# Swap by swap: a nanobody against a DUF2604 protein

The target is a DUF2604 domain-containing protein from Brevundimonas.

Target sequence: MSPQKPDDPSKGPKDKPPNKITITVIYNGAPMPLEVSVNQALQAVLQDALQLFGIGAGPLLFNEAGQELALNQSVKDAGLVEGSRVLLRPRAVAGGVPCG

Starting nanobody, numbered sequentially rather than by an antibody scheme: DVQLVESGGGLVQPGGSLRLSCAASESISSYKQVAWYRQGPGEQRELVAVILKGDLDGYADSVKGRFTISRDNAKNMVYLLMSNLRPEDTAVYYCNRPNGKPWGQGTQVTVSS

Predicted complex (target, then binder):
């Protein structure tokens, strides 16, 4: 194999940030790492999390502020970055007071 | 033909230790993640620990500090080192790639005095 010349570093600034990040998914208090693509729809992230925890449909994704994350947006659009924490849980069950 | 085969279970006293093994029939260096699960009598299967390709790991709260997941790419093995075992850890333990692969036979761990 001929020596690889240092490739033109002027192409280096075109290197995109890695399109994969690691987020922390928390289910029942258990923080688990999950590798996701920044372009991945949150519905696919949800499926990956359900498969990881071995649980069926029902739970949804919430940010640390407790807001439900819309599943039709990407990881990037949801503002998730390396090390972001998301909660995997059902919507809160109201104790007899419907949300109006 | 990708198969993950669990072994290393057995009968152990409370406070004891065991190391479970997960043997792959192919290289595991490309696996994004491998996880251990367990299913106790009459219980649902639950995630115990996960290890990512970069060796970042995660644990269920019930085992954190007592169990350690690790992998040896050269031997195509994933391990679960269980320490300070409790009766509540009694279960069949499974390893799997959490992306839809079939479950193996599992390995029985019984913690009893």
């Amino acid at each position: 194999m001929s020596p690889q010349k240092p490739d033109d570093p002027s192409k280096g600034p075109k290197d995109k940030p890695p399109n994969k990040i690691t987020i922390t998914v928390i289910y029942n208090g258990a923080p688990m790492p999950l590798e996701v693509s920044v372009n991945q729809a949150l519905q696919a992230v949800l499926q990956d999390a359900l498969q990881l925890f071995g649980i069926g449909a029902g739970p949804l994704l919430f940010n640390e502020a407790g807001q439900e994350l819309a599943l039709n947006q990407s990881v990037k659009d949801a503002g998730l970055v390396e090390g972001s924490r998301v909660l995997l849980r059902p919507r809160a069950v109201a104790g007899g007071v419907p949300c109006g | 033909d990708v198969q993950l085969v669990e072994s290393g279970g057995g009968l152990v006293q409370p406070g004891g230790s065991l190391r479970l093994s997960c043997a792959a029939s192919e290289s595991i260096s490309s696996y994004k993640q491998v996880a251990w699960y367990r299913q106790g009598p009459g219980e649902q299967r639950e995630l115990v620990a996960v290890i990512l390709k970069g060796d970042l790991d995660g644990y269920a709260d019930s085992v954190k500090g007592r169990f350690t997941i690790s992998r040896d790419n050269a031997k195509n093995m994933v391990y679960l080192l269980m320490s300070n075992l409790r009766p509540e850890d009694t279960a069949v333990y499974y390893c799997n790639r959490p992306n839809g692969k079939p479950w193996g036979q599992g390995t029985q761990v019984t913690v009893s005095s």

Every structure and outcome here is computed, and none comes from a measurement.

## Step 1: L52Y/L56H

The binder's L52 and L56, both in the CDR2 loop, rest against target P33. If the binder carried L52Y/L56H, would its predicted binding get stronger?

Result: No, it is predicted to weaken greatly, so the starting design remains the incumbent, the best so far. Y52 hydrogen-bonds to the backbone of target P33 and lies along P33, L34 and E35, while H56 moves to target E35. Binder P98 also picks up target Q51. These added contacts do not explain the loss.

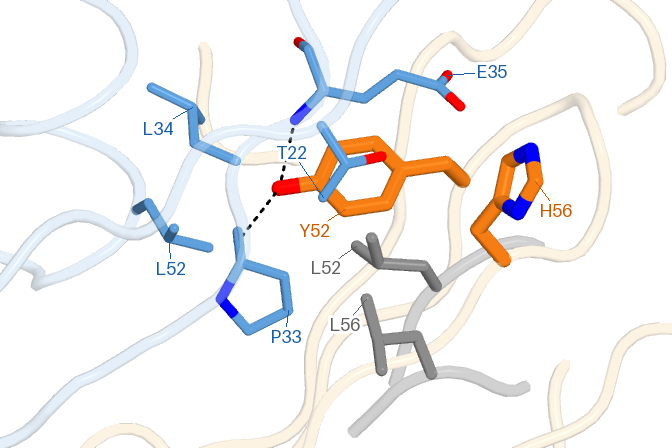
L52Y/L56H near target T22, P33, L34, E35 and L52, with old side chains gray, new ones orange and target residues blue. Throughout, dashed lines are the polar contacts of just the one model drawn; some don't hold up in repeat predictions, and the text doesn't count them.

## Step 2: L56F/G58N

Binder L56 leans on target P33, and nearby G58 grazes target P31, M32 and P33. Would dropping L56F/G58N mean missing a better predicted binder?

Result: No, predicted binding declines sharply. The variant has no reliable placement on the target. Both swaps add bulk, which may crowd the strand around target P33.

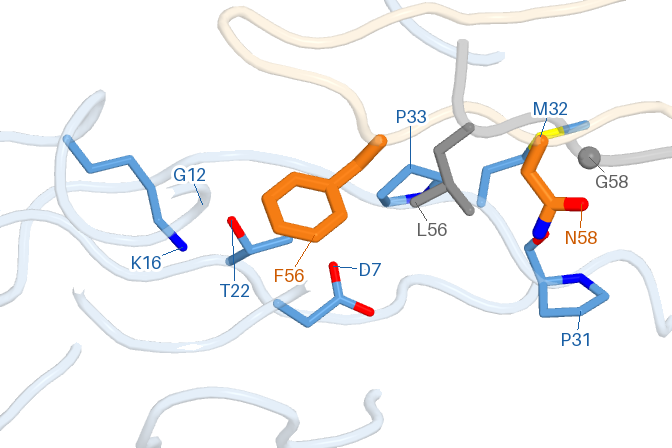
L56F/G58N with target residues including T22, P31, M32 and P33.

## Step 3: L52S/G58A

Binder L52 contacts target P33, which G58 only brushes. Does L52S/G58A push predicted affinity up or down?

Result: Far down, and no convincing complex emerges. Serine may give up a nonpolar contact, or even alanine's methyl group may be too much at position 58.

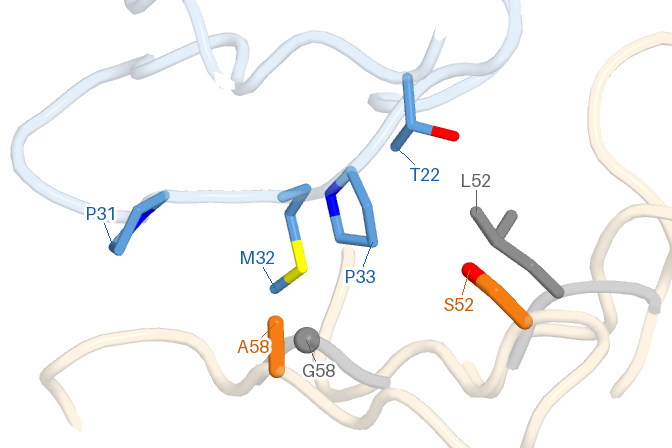
L52S/G58A beside target T22, P31, M32 and P33.

## Step 4: V50D/P98S

V50 in CDR2 nestles against target M32, P33 and L52, and P98 in CDR3 meets that same leucine. Would V50D/P98S strengthen modelled binding?

Result: No, modelled binding is much weaker, and the binder's position becomes uncertain. A plausible cause is the cost of stripping water from a charged aspartate to bury it among nonpolar side chains.

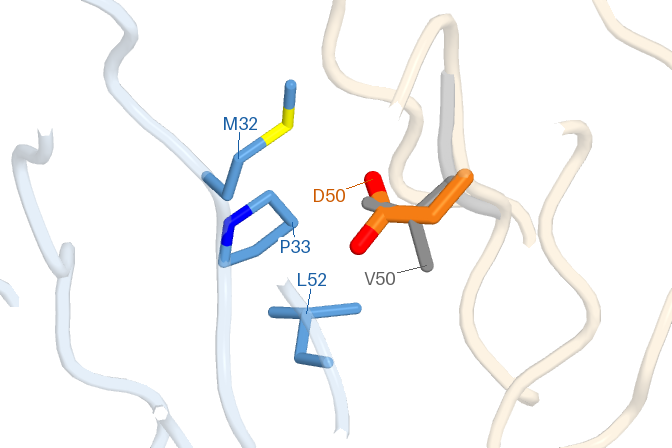
V50D laid onto the earlier design's pose, with target M32, P33 and L52.

## Step 5: V50W/Y59F

Binder V50 sits against target M32, P33 and L52, while Y59 in CDR2 skims target A30, P31 and M32. Would skipping V50W/Y59F cost us a better predicted binder?

Result: No, expected binding falls steeply, with no trustworthy pose. Tryptophan is hydrophobic but may be too large for valine's space. The loss of Y59's hydroxyl could also matter.

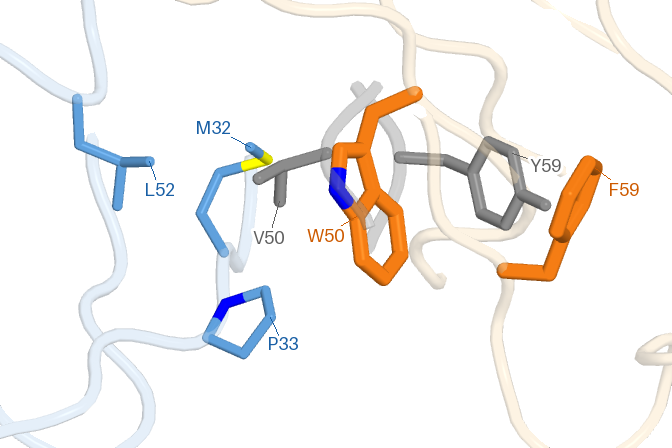
V50W/Y59F with target M32, P33 and L52.

## Step 6: V50E/L56I

Binder V50 and L56 share target P33, and V50 also reaches target M32 and L52. Which way does V50E/L56I move computed affinity?

Result: Down, by a wide margin. I56 keeps target P33, and E50 touches target P33 and L52 but loses M32. The binder's framework residue Y37 also stops packing against target L52. As with aspartate, charge seems a poor match for this greasy patch.

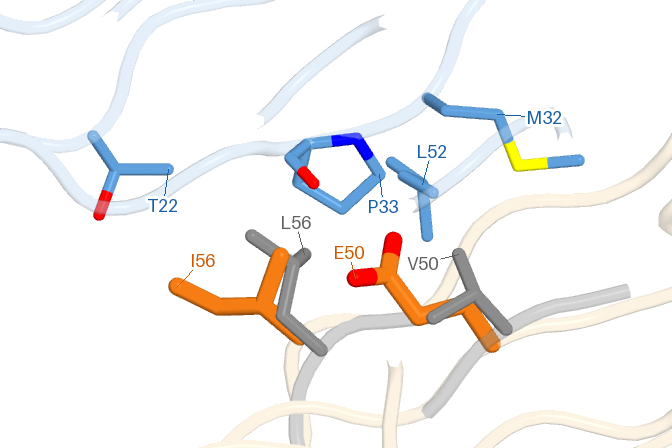
V50E/L56I near target T22, M32, P33 and L52.

## Step 7: N99S/G100P

N99 and G100 in the binder's CDR3 make only glancing contact with target Q51. With N99S/G100P, would predicted binding get stronger?

Result: No, it is predicted to stay about the same, and the incumbent stands. S99 and P100 still only graze target Q51, consistent with the unchanged outcome.

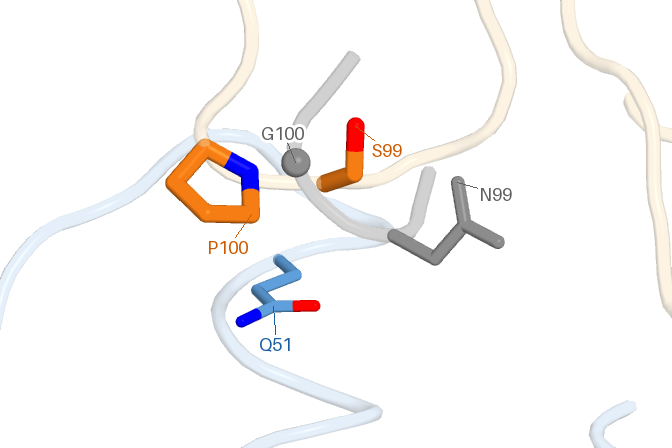
N99S/G100P beside target Q51.

## Step 8: L52A/G58W

Binder L52 presses on target P33, and G58 lies lightly against target P31 to P33. Would leaving out L52A/G58W mean overlooking a better predicted binder?

Result: No, computed binding drops heavily, and no dependable pose is found. Alanine offers less surface to the proline, while tryptophan may keep CDR2 from approaching the strand.

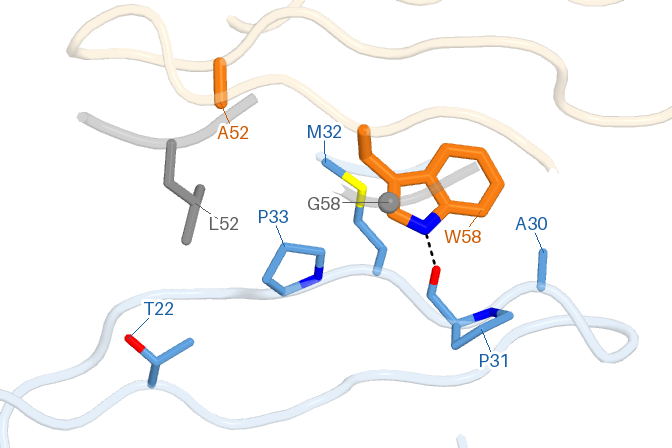
L52A/G58W with target T22 and A30 through P33.

## Step 9: N99S/K101A

In CDR3, N99 brushes target Q51, and K101 has no lasting target contact. Does N99S/K101A raise or lower expected affinity?

Result: It raises it, and both swaps enter the new incumbent. S99 still just skims target Q51, A101 finds no steady partner, and binder Y37 loses its packing on target L52. The contacts leave this gain unexplained.

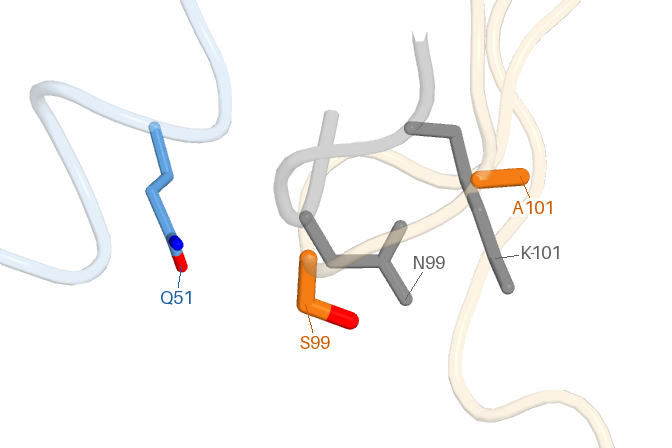
N99S/K101A near target Q51.

## Step 10: V34M/L56A

V34 in CDR1 makes no steady target contact, while L56 now rests on target T22 and P33. Would a binder carrying V34M/L56A be predicted to hold more tightly?

Result: No, its predicted hold weakens. M34 gains no partner, and A56 hardly reaches target P33. Losing leucine's packing is the likely cost, though methionine could have an effect within the nanobody.

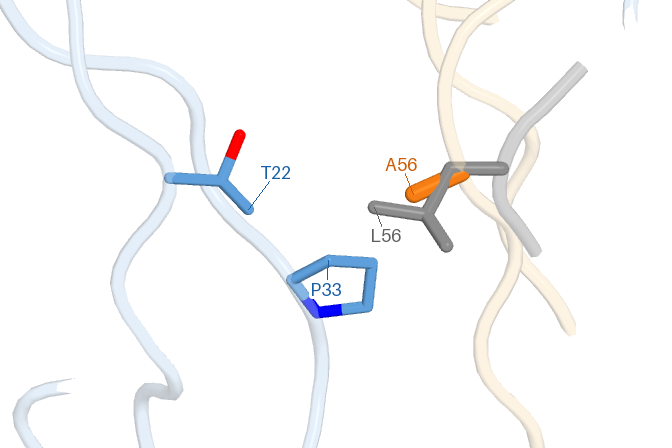
L56A beside target T22 and P33.

## Step 11: L56Y/G58I

Binder L56 spans target T22 and P33, with G58 just touching target P31 to P33. If we pass over L56Y/G58I, do we miss a better predicted binder?

Result: No, modelled binding is far poorer, with no credible bound arrangement. An aromatic ring and a branched side chain may need more room than this close approach allows.

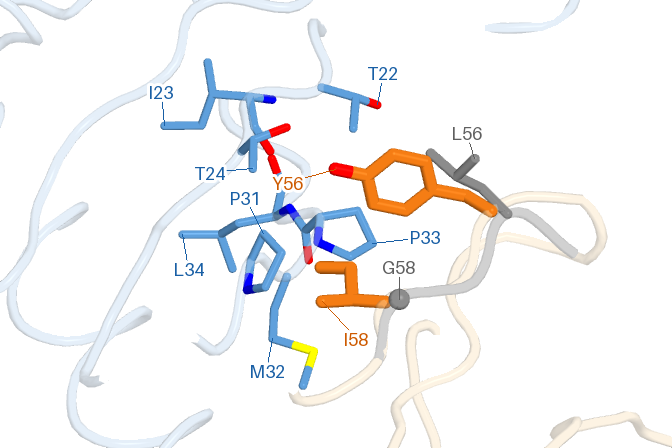
L56Y/G58I laid onto the earlier design's pose, with target T22 through T24 and P31 through L34.

## Step 12: S29F/K53R

Neither S29 in CDR1 nor K53 in CDR2 touches the target consistently. Does S29F/K53R send predicted affinity up or down?

Result: Down. R53 forms a salt bridge with target E35, while F29 makes no steady contact. Phenylalanine may disturb CDR1 enough to outweigh the bridge, but the contacts alone do not account for the decline.

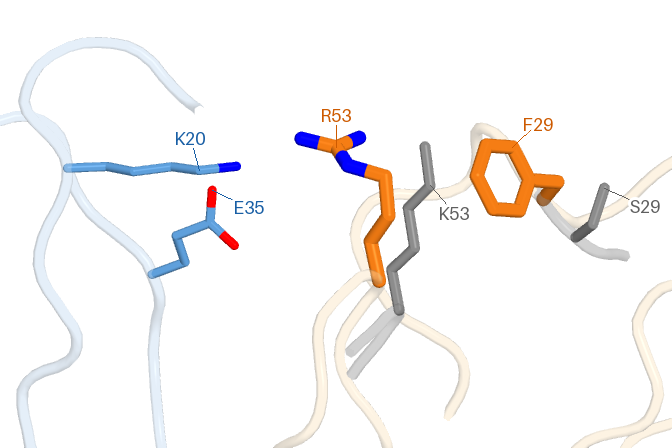
S29F/K53R with target K20 and E35.

## Step 13: K32H/P98S

K32 in CDR1 lightly touches target E35 and D48, and binder P98 sits against target L52. Would K32H/P98S make computed binding stronger?

Result: No, computed binding weakens instead. S98 packs against target Q51, and S99 gains hydrogen bonds to that residue's backbone. H32 grazes only target E35. Because histidine is mostly neutral, lost attraction to the two acidic residues may outweigh the new bonds.

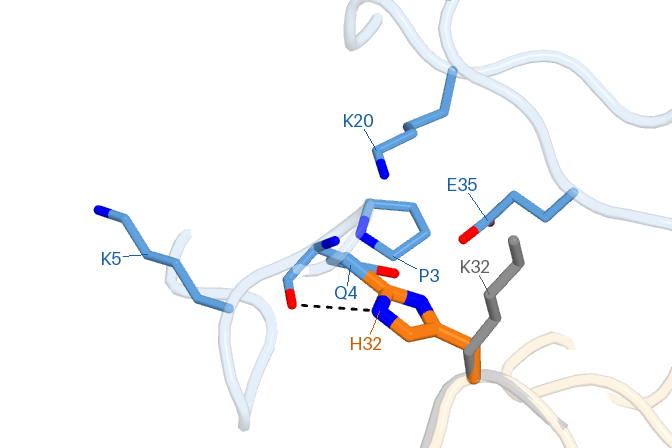
K32H, with the old binder laid onto the new pose, near target residues including K20 and E35.

## Step 14: K53R/P98S

Binder K53 lacks a steady partner, and P98 contacts target L52. Would dropping K53R/P98S mean missing a better predicted binder?

Result: Yes, keep it; predicted binding improves, and both swaps join the incumbent. R53 forms a salt bridge with target E35 despite lying near the positive target K20. S98 settles against target Q51, and binder Y37 regains its packing on target L52. Both swaps appeared in losing pairs, which suggests that S29F and K32H were the liabilities there.

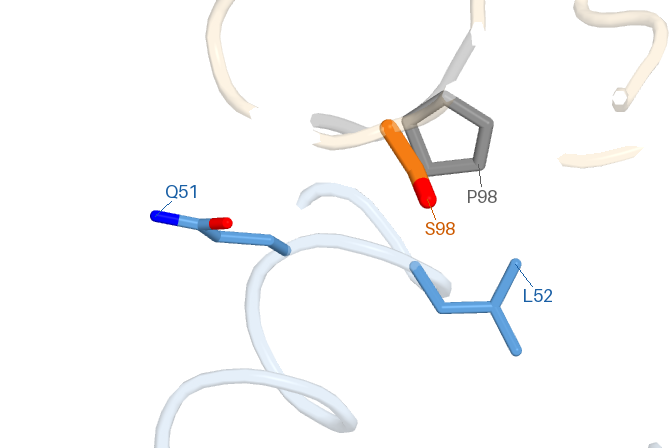
P98S beside target Q51 and L52.

## Step 15: Q33L/Y59S

Q33 in CDR1 brushes target L34 and L52, and binder Y59 skims target P31 and M32. In which direction does Q33L/Y59S shift modelled affinity?

Result: Steeply down. L33 now packs against target L52, and S59 keeps the same faint contacts, so the interface offers no clear explanation. The old residues may help support the nanobody's own loops.

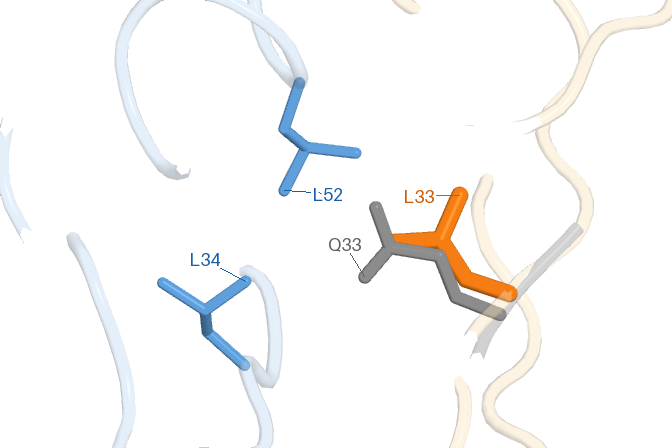
Q33L near target L34 and L52.

## Step 16: R53N/G58D

Binder R53 pairs with target E35 near K20, and G58 grazes target P31 to P33. If the binder carried R53N/G58D, would expected binding strengthen?

Result: No, it is expected to weaken greatly, and no reliable complex is predicted. Neutral asparagine cannot make the salt bridge, and aspartate probably brings unwelcome bulk and charge to the strand.

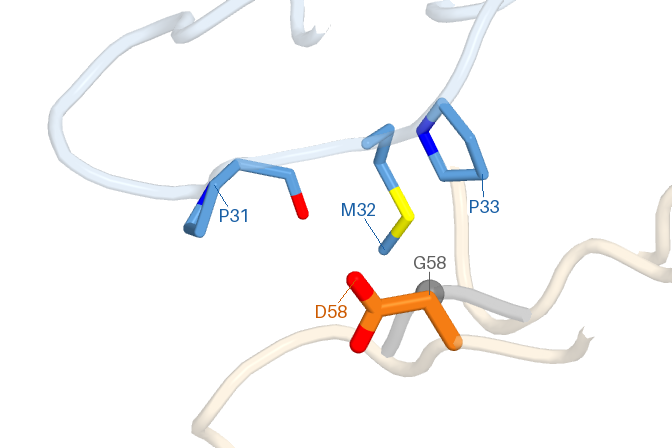
G58D beside target P31, M32 and P33.

## Step 17: R53I/G54E

Binder R53 bridges to target E35, while its CDR2 neighbour G54 has no regular partner. Would setting R53I/G54E aside forfeit a better predicted binder?

Result: No, predicted binding declines. I53 makes no steady contact. E54 forms a salt bridge with target K16 but sits close to the negative target E35. Trading attraction to E35 for repulsion plausibly costs more than the new bridge returns.

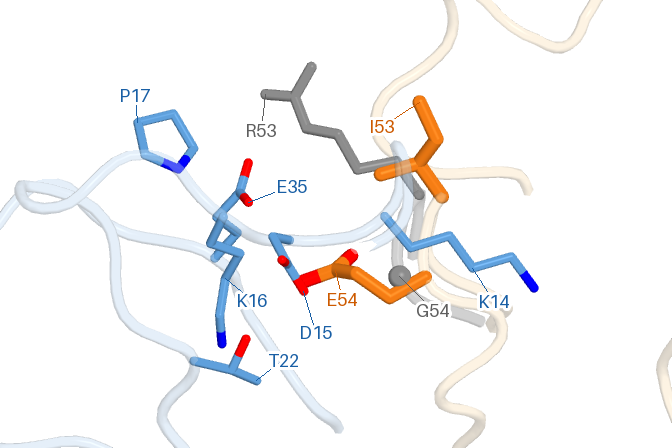
R53I/G54E with target residues including K16, T22 and E35.

## Step 18: G54N/G100A

Binder G54 has no persistent target contact, and G100 scarcely reaches target Q51. Does G54N/G100A push computed affinity up or down?

Result: Up, and the incumbent takes both swaps. N54 hydrogen-bonds to target T22, and A100 rests against target Q51. Both sites seem to have room for a modest side chain, though their shares of the gain cannot be separated.

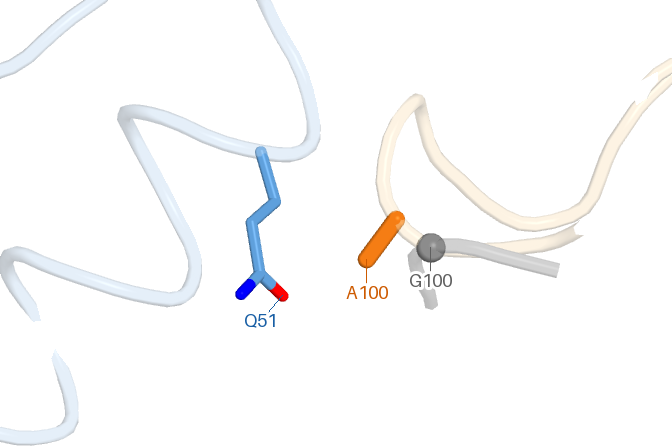
G100A beside target Q51.

## Step 19: K32Y/G58K

Binder K32 now lies against target E35, hydrogen-bonds to its backbone and forms a salt bridge with target D48. Binder G58 still skims target P31 to P33. Would K32Y/G58K tighten predicted binding?

Result: No, predicted binding is far weaker, and the pose is unresolved. Tyrosine cannot replace the charge pair, and a lysine at position 58 probably crowds the strand.

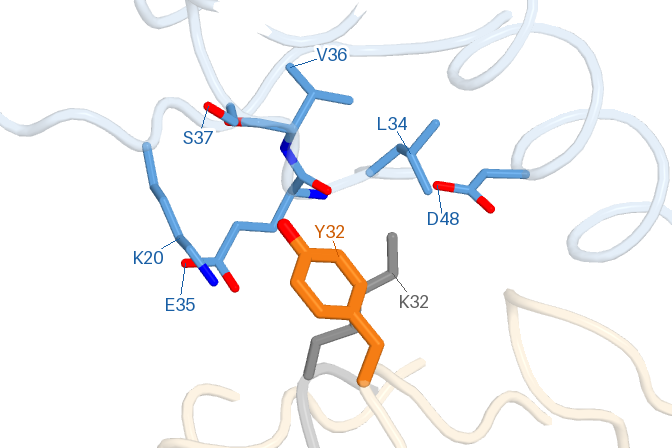
K32Y with target K20, L34 through S37, and D48.

## The final design and what this target wants

The best design comes from step 18 and carries K53R/G54N/P98S/N99S/G100A/K101A. It is predicted to bind far better than the start, with a confidently modelled interface.

Final sequence: DVQLVESGGGLVQPGGSLRLSCAASESISSYKQVAWYRQGPGEQRELVAVILRNDLDGYADSVKGRFTISRDNAKNMVYLLMSNLRPEDTAVYYCNRSSAAPWGQGTQVTVSS

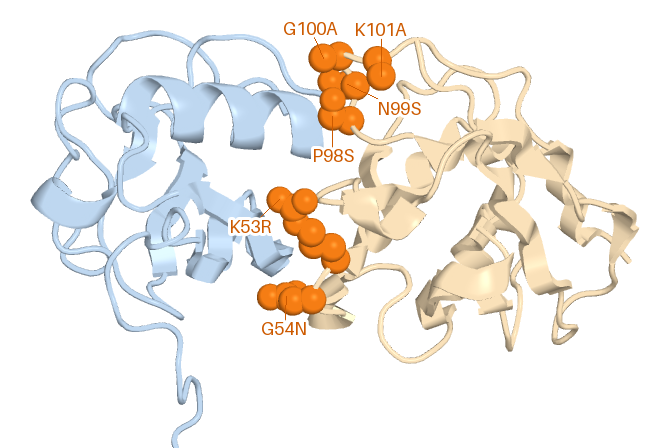
The final complex, with the target pale blue, the binder pale orange and side chains that differ from the start as orange spheres.

The predictions favor keeping the nonpolar centre. Binder L47 and V50 together cover target M32, P33, L52 and F53, while binder Y37 packs against target L52 and hydrogen-bonds to its backbone. The binder's leucines at 52 and 56 both meet target P33. Every pair that replaces either leucine or V50 fares worse; Y37 and L47 are never varied.

Around that centre, the predictions favor positive side chains at binder 32 and 53, facing target D48 and E35, and a neutral hydrogen-bonding residue at 54, facing target T22. In CDR3 they favor the small S98, S99 and A100 around target Q51, with S99 hydrogen-bonding to its backbone.

They argue against negative charge or great bulk at binder 50, and against any side chain at 58, where every replacement for glycine comes with the loss of a reliable pose. Both pairs that alter binder Y59 also fare badly. Since all swaps come in pairs, these preferences are inferences from recurring patterns, and an added contact alone is no assurance of better predicted binding.